Student: Which surface does this minibinder cover on its target, a RimI-like ribosomal protein S18 acetylase from Aquimarina?
The target sequence is MRKEIIVEANVNDAEEITSLTKISKAFWGYDDEQIKKWEKDLTITKEYIIKNEVYKMTSDDIIKGYYSYIEKEGSVVELDNIFLHPSSIGKGYGSVLMNDFLKKIQESNFEKVRLYAEPKAEKFYIKFGFKTVGKIESSIPNRFLPVMELAIK
The starting binder is EEVDWEDFEDFFDMVVDPDNEELKADAQELIRILKESEATWEQANEIIMTFVAALKANGQNISLEEFRKQHPELFAKLR

Folding the sequences together gives this model.
């Protein structure tokens, strides 16, 4: 059995990570027109990787998933991205990514994690102790994203 | 265990229209069939992802029964 490895992404991963993000989003039921409208938002640039915390999970030197987070004011961290390539589902890799992220945050001085969940993914975050605390309108009119939080300290 | 069946269940919860009770039941039945057949991860992933692709191609308007009729070769390997 091969072991997954989670390490910091480097700037040369930008295109592969972007492709994975788009493939994953398409699998969540968004059509090609909506994916095109989100092109800028779904693009993980080299500058994004330099400025933010991005961690990739690899197997056989292929990126199977990744997460990223952004430090916010008030000891808050925002989980900005967590994506898994659809061909890797069924091995618990989503939990591996989430637990890795949470371990890093628990070892830090941050007190709270916040995220804006895909509505269909809310159940996944609840499994890790996140609670829905509100909603915010998405870029799709009349579509609302759960605002979810997890207290660390 | 090599297959994380809860992970596949969570995936179907994210893909299937929550108002489509027949399809939700079909997804559960597919997972049951794969578990009882002791499918490897590779077999389960191939069948599930092919089913999801068929769902998308048909606007989630294809049953598991119809899918199995269209893909007998995938299910034949489970025996």
């Amino acid at each position: 059995m091969r072991k997954e490895i989670i390490v910091e992404a480097n700037v040369n991963d930008a295109e592969e990570i972007t492709s994975l993000t788009k493939i994953s989003k398409a699998f969540w039921g968004y059509d090609d027109e909506q994916i095109k409208k989100w092109e800028k938002d779904l693009t993980i640039t080299k500058e994004y990787i330099i400025k933010n915390e991005v961690y990739k999970m690899t197997s056989d030197d292929i990126i199977k998933g990744y997460y990223s987070y952004i430090e916010k004011e008030g000891s808050v961290v925002e989980l900005d991205n967590i994506f898994l390539h659809p061909s890797s589902i069924g091995k618990g890799y989503g939990s591996v990514l989430m637990n890795d992220f949470l371990k890093k945050i628990q070892e830090s001085n941050f007190e709270k994690v916040r995220l804006y969940a895909e509505p269909k993914a809310e159940k996944f975050y609840i499994k890790f102790g996140f609670k829905t605390v509100g909603k915010i309108e998405s870029s799709i009119p009349n579509r609302f994203l759960p605002v979810m939080e997890l207290a660390i300290k | 265990e090599e297959v994380d069946w809860e992970d596949f269940e969570d995936f179907f919860d994210m893909v299937v229209d929550p108002d489509n009770e027949e399809l939700k039941a079909d997804a559960q039945e597919l997972i049951r069939i794969l578990k009882e057949s002791e499918a490897t991860w590779e077999q389960a992933n191939e069948i599930i992802m092919t089913f999801v692709a068929a769902l998308k191609a048909n606007g989630q308007n294809i049953s598991l029964e119809e899918f199995r009729k269209q893909h007998p070769e995938l299910f034949a390997k489970l025996r």

Tutor: It covers the target's loop from Pro86 to Gly92, a nonpolar patch at Phe27 and Trp28, and a helix bearing Lys120, Lys123 and Lys127, mainly using its own first and third helices. Every structure and binding effect here is computed, not measured.

Student: Each mutant is built on the best design so far, the reference. Is binder Asp4 to Leu with Phe8 to Ser deleterious?

Tutor: Yes, severely, in the prediction. Asp4, in the binder's opening loop, makes a backbone hydrogen bond to target Gly90, while Phe8, in the first helix, rests on target Ile89 and Gly90. The mutant has no reliable docked position. Losing the ring may matter, but the substitutions cannot be separated.

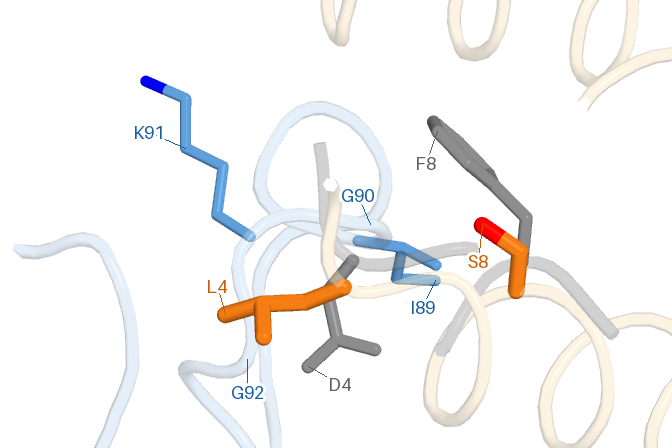
Asp4 to Leu and Phe8 to Ser near target Ile89 to Gly92, with old side chains gray, new ones orange and the target blue. Only one of the repeated predictions is pictured each time, with dashes for its possible hydrogen bonds; some don't hold up in repeat predictions, and the text doesn't count them.

Student: What is your verdict on Met14 to Tyr?

Tutor: Neutral; predicted binding is flat. In the first helix, either residue meets target Trp28, Lys120 and Ala121. Tyrosine trades target Phe124 for Glu118, and some third-helix contacts disappear. The site seems to tolerate a ring without rewarding it, so methionine stays.

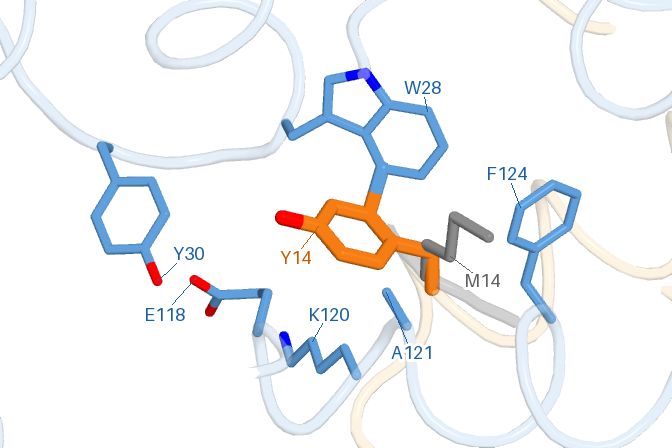
Met14 to Tyr among target Trp28, Glu118, Lys120, Ala121 and Phe124.

Student: Is the binder worse after Asp4 to Ala?

Tutor: No, it is predicted to bind better and becomes the reference. The hydrogen bond to target Gly90 survives, as it needs only backbone. Alanine touches target Gly90 and Lys91 instead of Lys91 and Gly92. Hydrogen bonds are both gained and lost elsewhere, leaving no clear explanation.

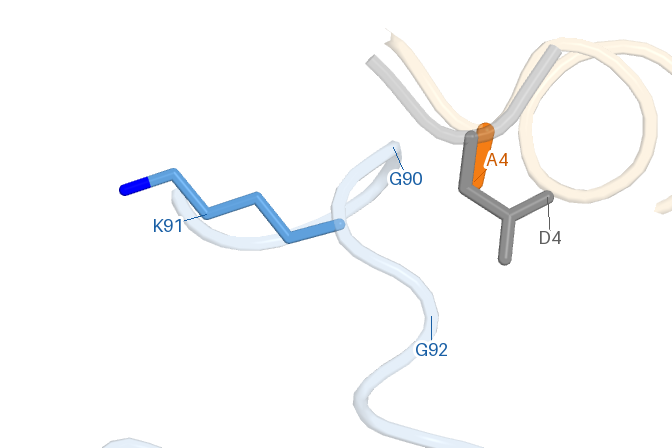
Asp4 to Ala beside target Gly90, Lys91 and Gly92.

Student: Does Asp7 to Glu harm binding?

Tutor: No, it is computed to help, and is carried forward. From the first helix, Asp7 hydrogen-bonds to the backbone of target Lys91 and Gly92. Glutamate adds Gly90, Tyr93 and Gly94. Its extra carbon probably lets the carboxylate reach further among the backbone NH groups where this loop enters a helix, a natural site for negative charge.

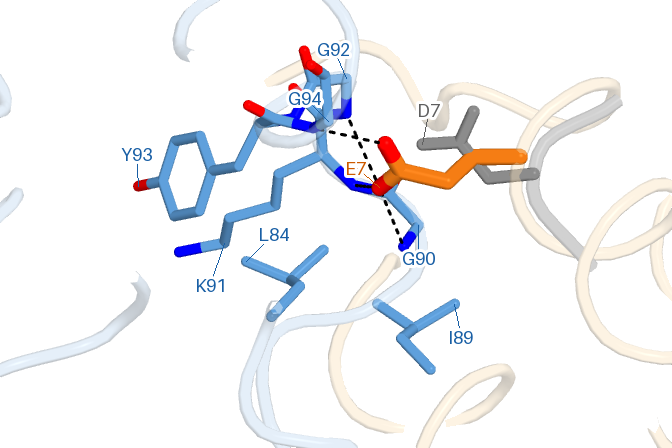
Asp7 to Glu at target Ile89 to Gly94.

Student: How do you judge Glu7 to Arg with Ala53 to Gly?

Tutor: Very unfavourable; predicted binding falls sharply. Glu7's backbone partners give way to no dependable complex at all. Arginine cannot accept those hydrogen bonds. Ala53 has no lasting target contact, but glycine could loosen the third helix, so either substitution may contribute.

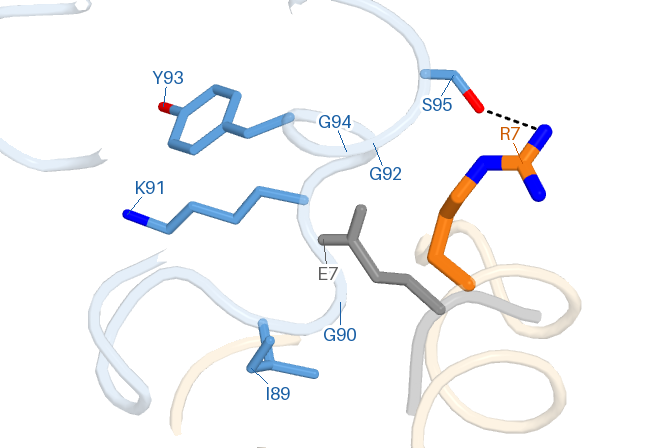
Glu7 to Arg near target Ile89 to Ser95.

Student: Is Phe8 to Leu worse than the reference?

Tutor: Yes, it is expected to bind far worse. Leucine still touches target Ile89 and Gly90, and binder Asp10 even gains a salt bridge to target Lys123, so the contacts hardly explain it. Perhaps a flat ring covers the exposed glycine backbone better than a branched chain.

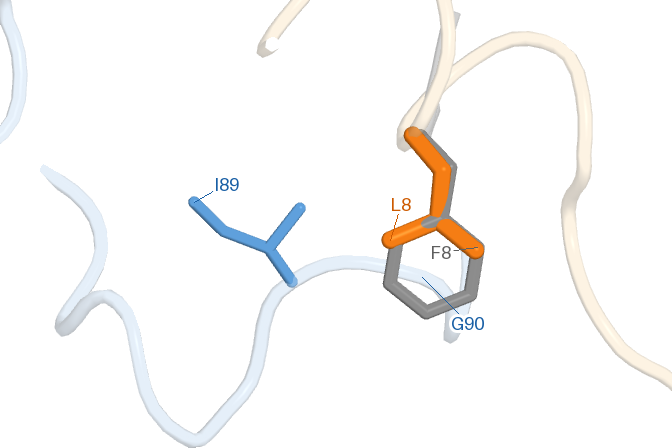
Phe8 to Leu against target Ile89 and Gly90.

Student: Is returning Ala4 to Asp deleterious?

Tutor: No, it is advantageous in the model, and makes the new reference. Aspartate keeps alanine's contacts and adds target Gly92. Alanine is preferred alongside binder Asp7, but aspartate alongside Glu7, so the best choice may depend on how the neighbouring acid sits.

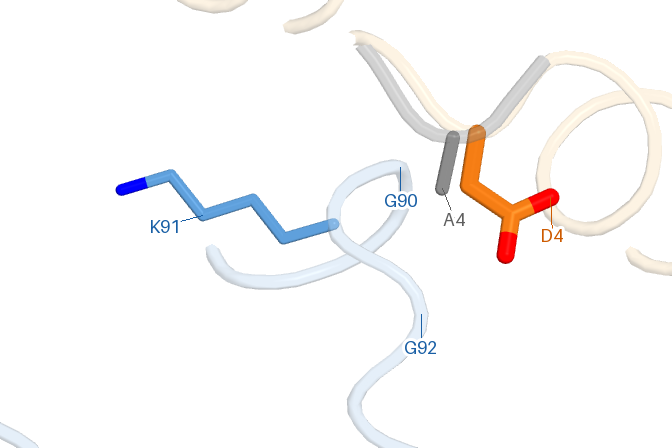
Ala4 to Asp beside target Gly90, Lys91 and Gly92.

Student: What verdict does Glu7 to Lys get?

Tutor: Strongly unfavourable for predicted binding. Glutamate bonds to the target backbone from Gly90 to Gly94, whereas the lysine mutant finds no convincing placement. This lone substitution suggests that a positive hydrogen-bond donor is badly matched to a site lined with donors.

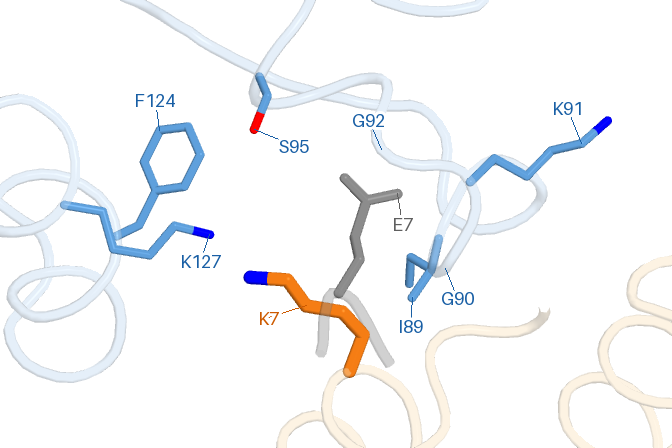
Glu7 to Lys near target Ile89 to Gly92, Ser95 and Lys127.

Student: Is the binder worse with Asp4 to Tyr and Glu6 to Lys?

Tutor: Yes, it is predicted to be much worse. Tyrosine preserves aspartate's contacts. Glu6, in the first helix, forms a salt bridge with target Lys127, which lysine abandons. Charge repulsion is plausible, though tyrosine may share the blame.

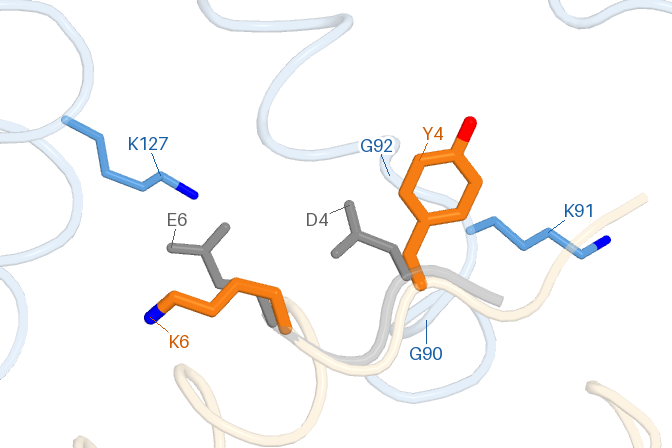
Asp4 to Tyr and Glu6 to Lys near target Gly90 to Gly92 and Lys127.

Student: Is Glu2 to Pro damaging?

Tutor: No, it is computed to be neutral, and the reference stands. Both residues only graze target Gly90 from the opening loop, so there is probably little to gain or lose.

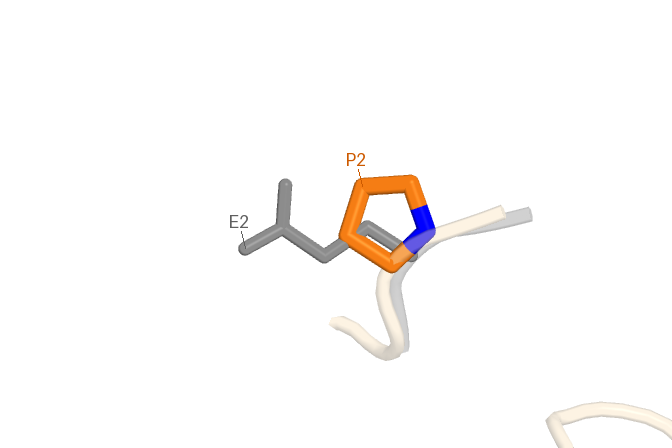
Glu2 to Pro, with no target residue close enough to draw.

Student: How would you rate Glu7 to Asp with Asn45 to Gln?

Tutor: Unfavourable; predicted binding drops steeply. The shorter acid loses target Tyr93 and Gly94, consistent with the earlier comparison. Asn45, in the third helix, hydrogen-bonds to the backbone of target Pro86 and Ile89, but glutamine merely brushes the loop. New contacts with target Phe27 and Trp28 do not compensate, and each substitution's share is unknown.

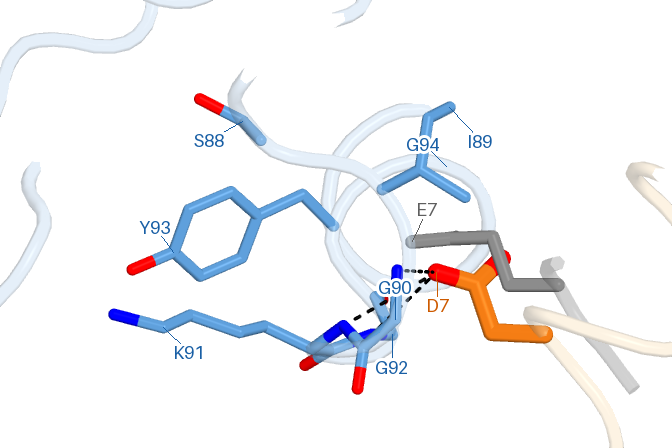
Glu7 to Asp at target Ser88 to Gly94.

Student: Does Phe11 to Lys make a worse binder?

Tutor: Yes, far worse by prediction. Phe11, in the first helix, lies against target Phe27 and Ile89. Lysine keeps Ile89 but swaps Phe27 for Trp28, and binder Met49 loses Ile89. A charged group is probably costly in this greasy cluster.

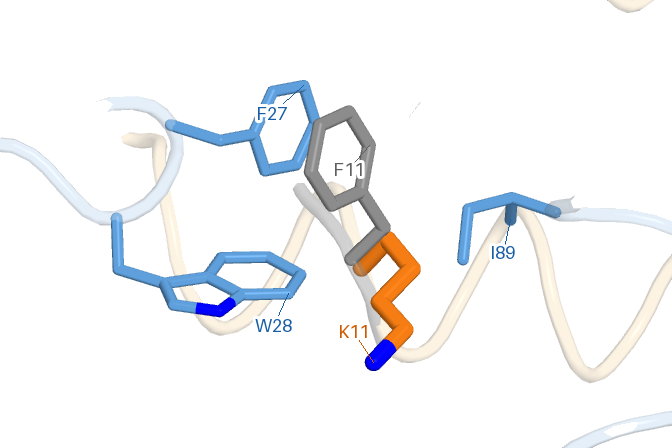
Phe11 to Lys among target Phe27, Trp28 and Ile89.

Student: Is Asp4 to Asn with Met49 to Phe deleterious?

Tutor: Yes, the computed loss is large. Asparagine keeps aspartate's contacts without its charge. In the third helix, Met49 touches target Phe27, Pro86 and Ile89; phenylalanine exchanges Ile89 for Ser87, and binder Asn45 shifts its bonding. The rigid ring may fit poorly, but neither substitution is isolated.

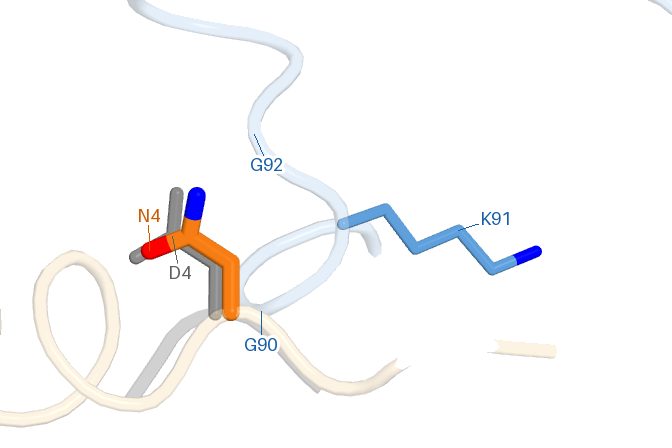
Asp4 to Asn beside target Gly90, Lys91 and Gly92.

Student: And your verdict on Val3 to Ser with Glu6 to Trp?

Tutor: Unfavourable; modelled binding goes far down. Position 3 only skims target Gly90 either way. Tryptophan still touches target Lys127 but cannot form glutamate's salt bridge. That is the more visible cost, although serine could also unsettle the opening loop.

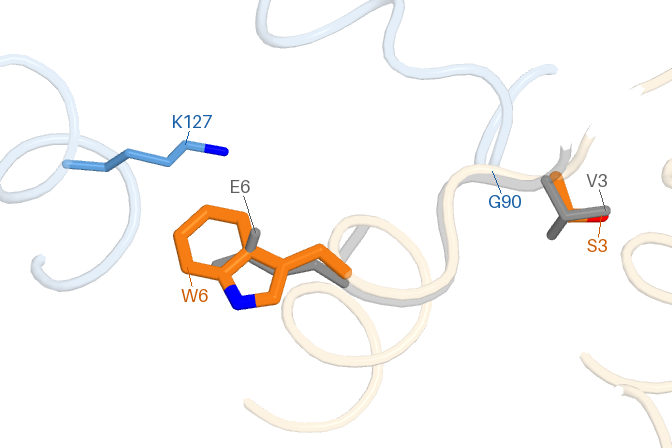
Glu6 to Trp and Val3 to Ser near target Lys127 and Gly90.

Student: Is the binder worse after Asn45 to Arg?

Tutor: Yes, it is predicted to bind worse. The hydrogen bonds to target Pro86 and Ile89 vanish, leaving a glancing contact with Ser87. Arginine may be too long to bond with backbone so close by.

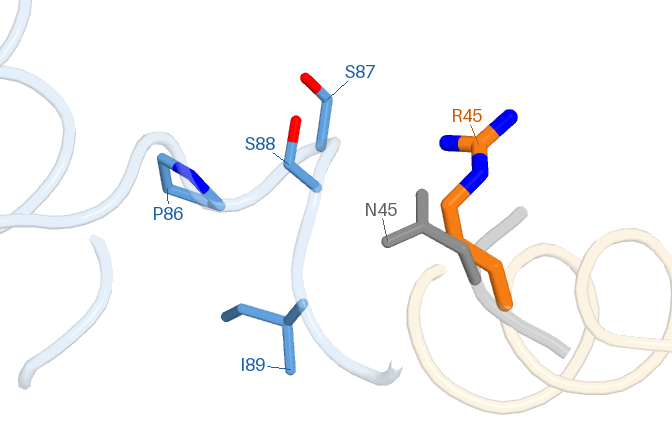
Asn45 to Arg beside target Pro86 to Ile89.

Student: Does Asp4 to Gly with Phe11 to Leu hurt?

Tutor: Yes, heavily, in the prediction. Glycine keeps only the backbone bond to target Gly90. Leucine retains target Phe27 and Ile89 and adds Trp28, but binder Glu7 loses target Gly94 and Asn45 loses Pro86. A floppier loop, a smaller nonpolar side chain, or both could be responsible.

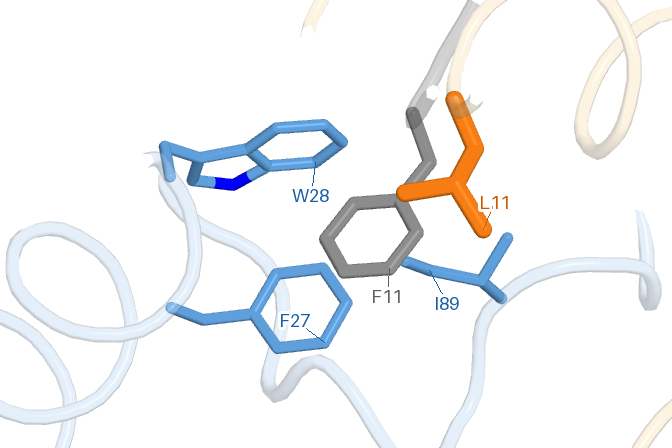
Phe11 to Leu among target Phe27, Trp28 and Ile89.

Student: What is the verdict on Asn45 to His with Arg68 to Lys?

Tutor: Favourable; predicted binding goes up, and both are kept. Histidine bonds to the backbone of target Pro86 and Ser87 instead of Pro86 and Ile89, while binder Met49 loses Pro86 and Ile89. Position 68, in the fourth helix, has no persistent target contact either way. Histidine is the likelier contributor, but is not tested alone.

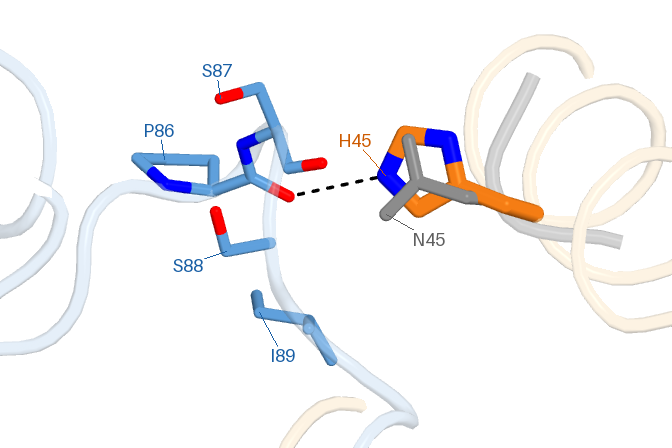
Asn45 to His beside target Pro86 to Ile89.

Student: Which design is best overall?

Tutor: That last mutant, predicted to bind far better than the start, with a confidently modelled interface. It carries Asp7 to Glu, Asn45 to His and Arg68 to Lys.
Its sequence is EEVDWEEFEDFFDMVVDPDNEELKADAQELIRILKESEATWEQAHEIIMTFVAALKANGQNISLEEFKKQHPELFAKLR

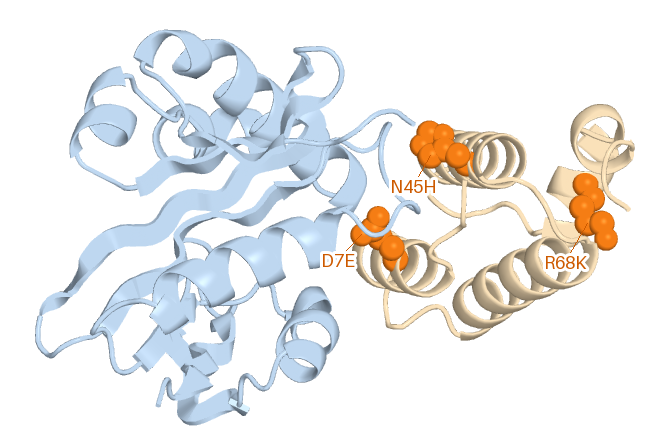
The final complex, with the target pale blue, the binder pale orange and side chains that differ from the start as orange spheres.

Student: So what does this target want from a binder?

Tutor: The predictions favour glutamate at binder position 7, reaching the target backbone from Gly90 to Gly94, with Asp4 alongside. They favour phenylalanines at 8 and 11 over target Gly90, Ile89 and Phe27, and a compact hydrogen-bonding residue at 45, such as histidine or asparagine. Position 14 accepts methionine or tyrosine.

Binder Glu6, Asp10 and Asp13 pair with target Lys127 and Lys123, Trp41 covers the loop, and Met49 and Val52 meet target Phe27, though none of these is varied alone. The predictions argue against positive charge at 7 or 11, leucine at 8, arginine at 45 and, less certainly, giving up the acid at 6.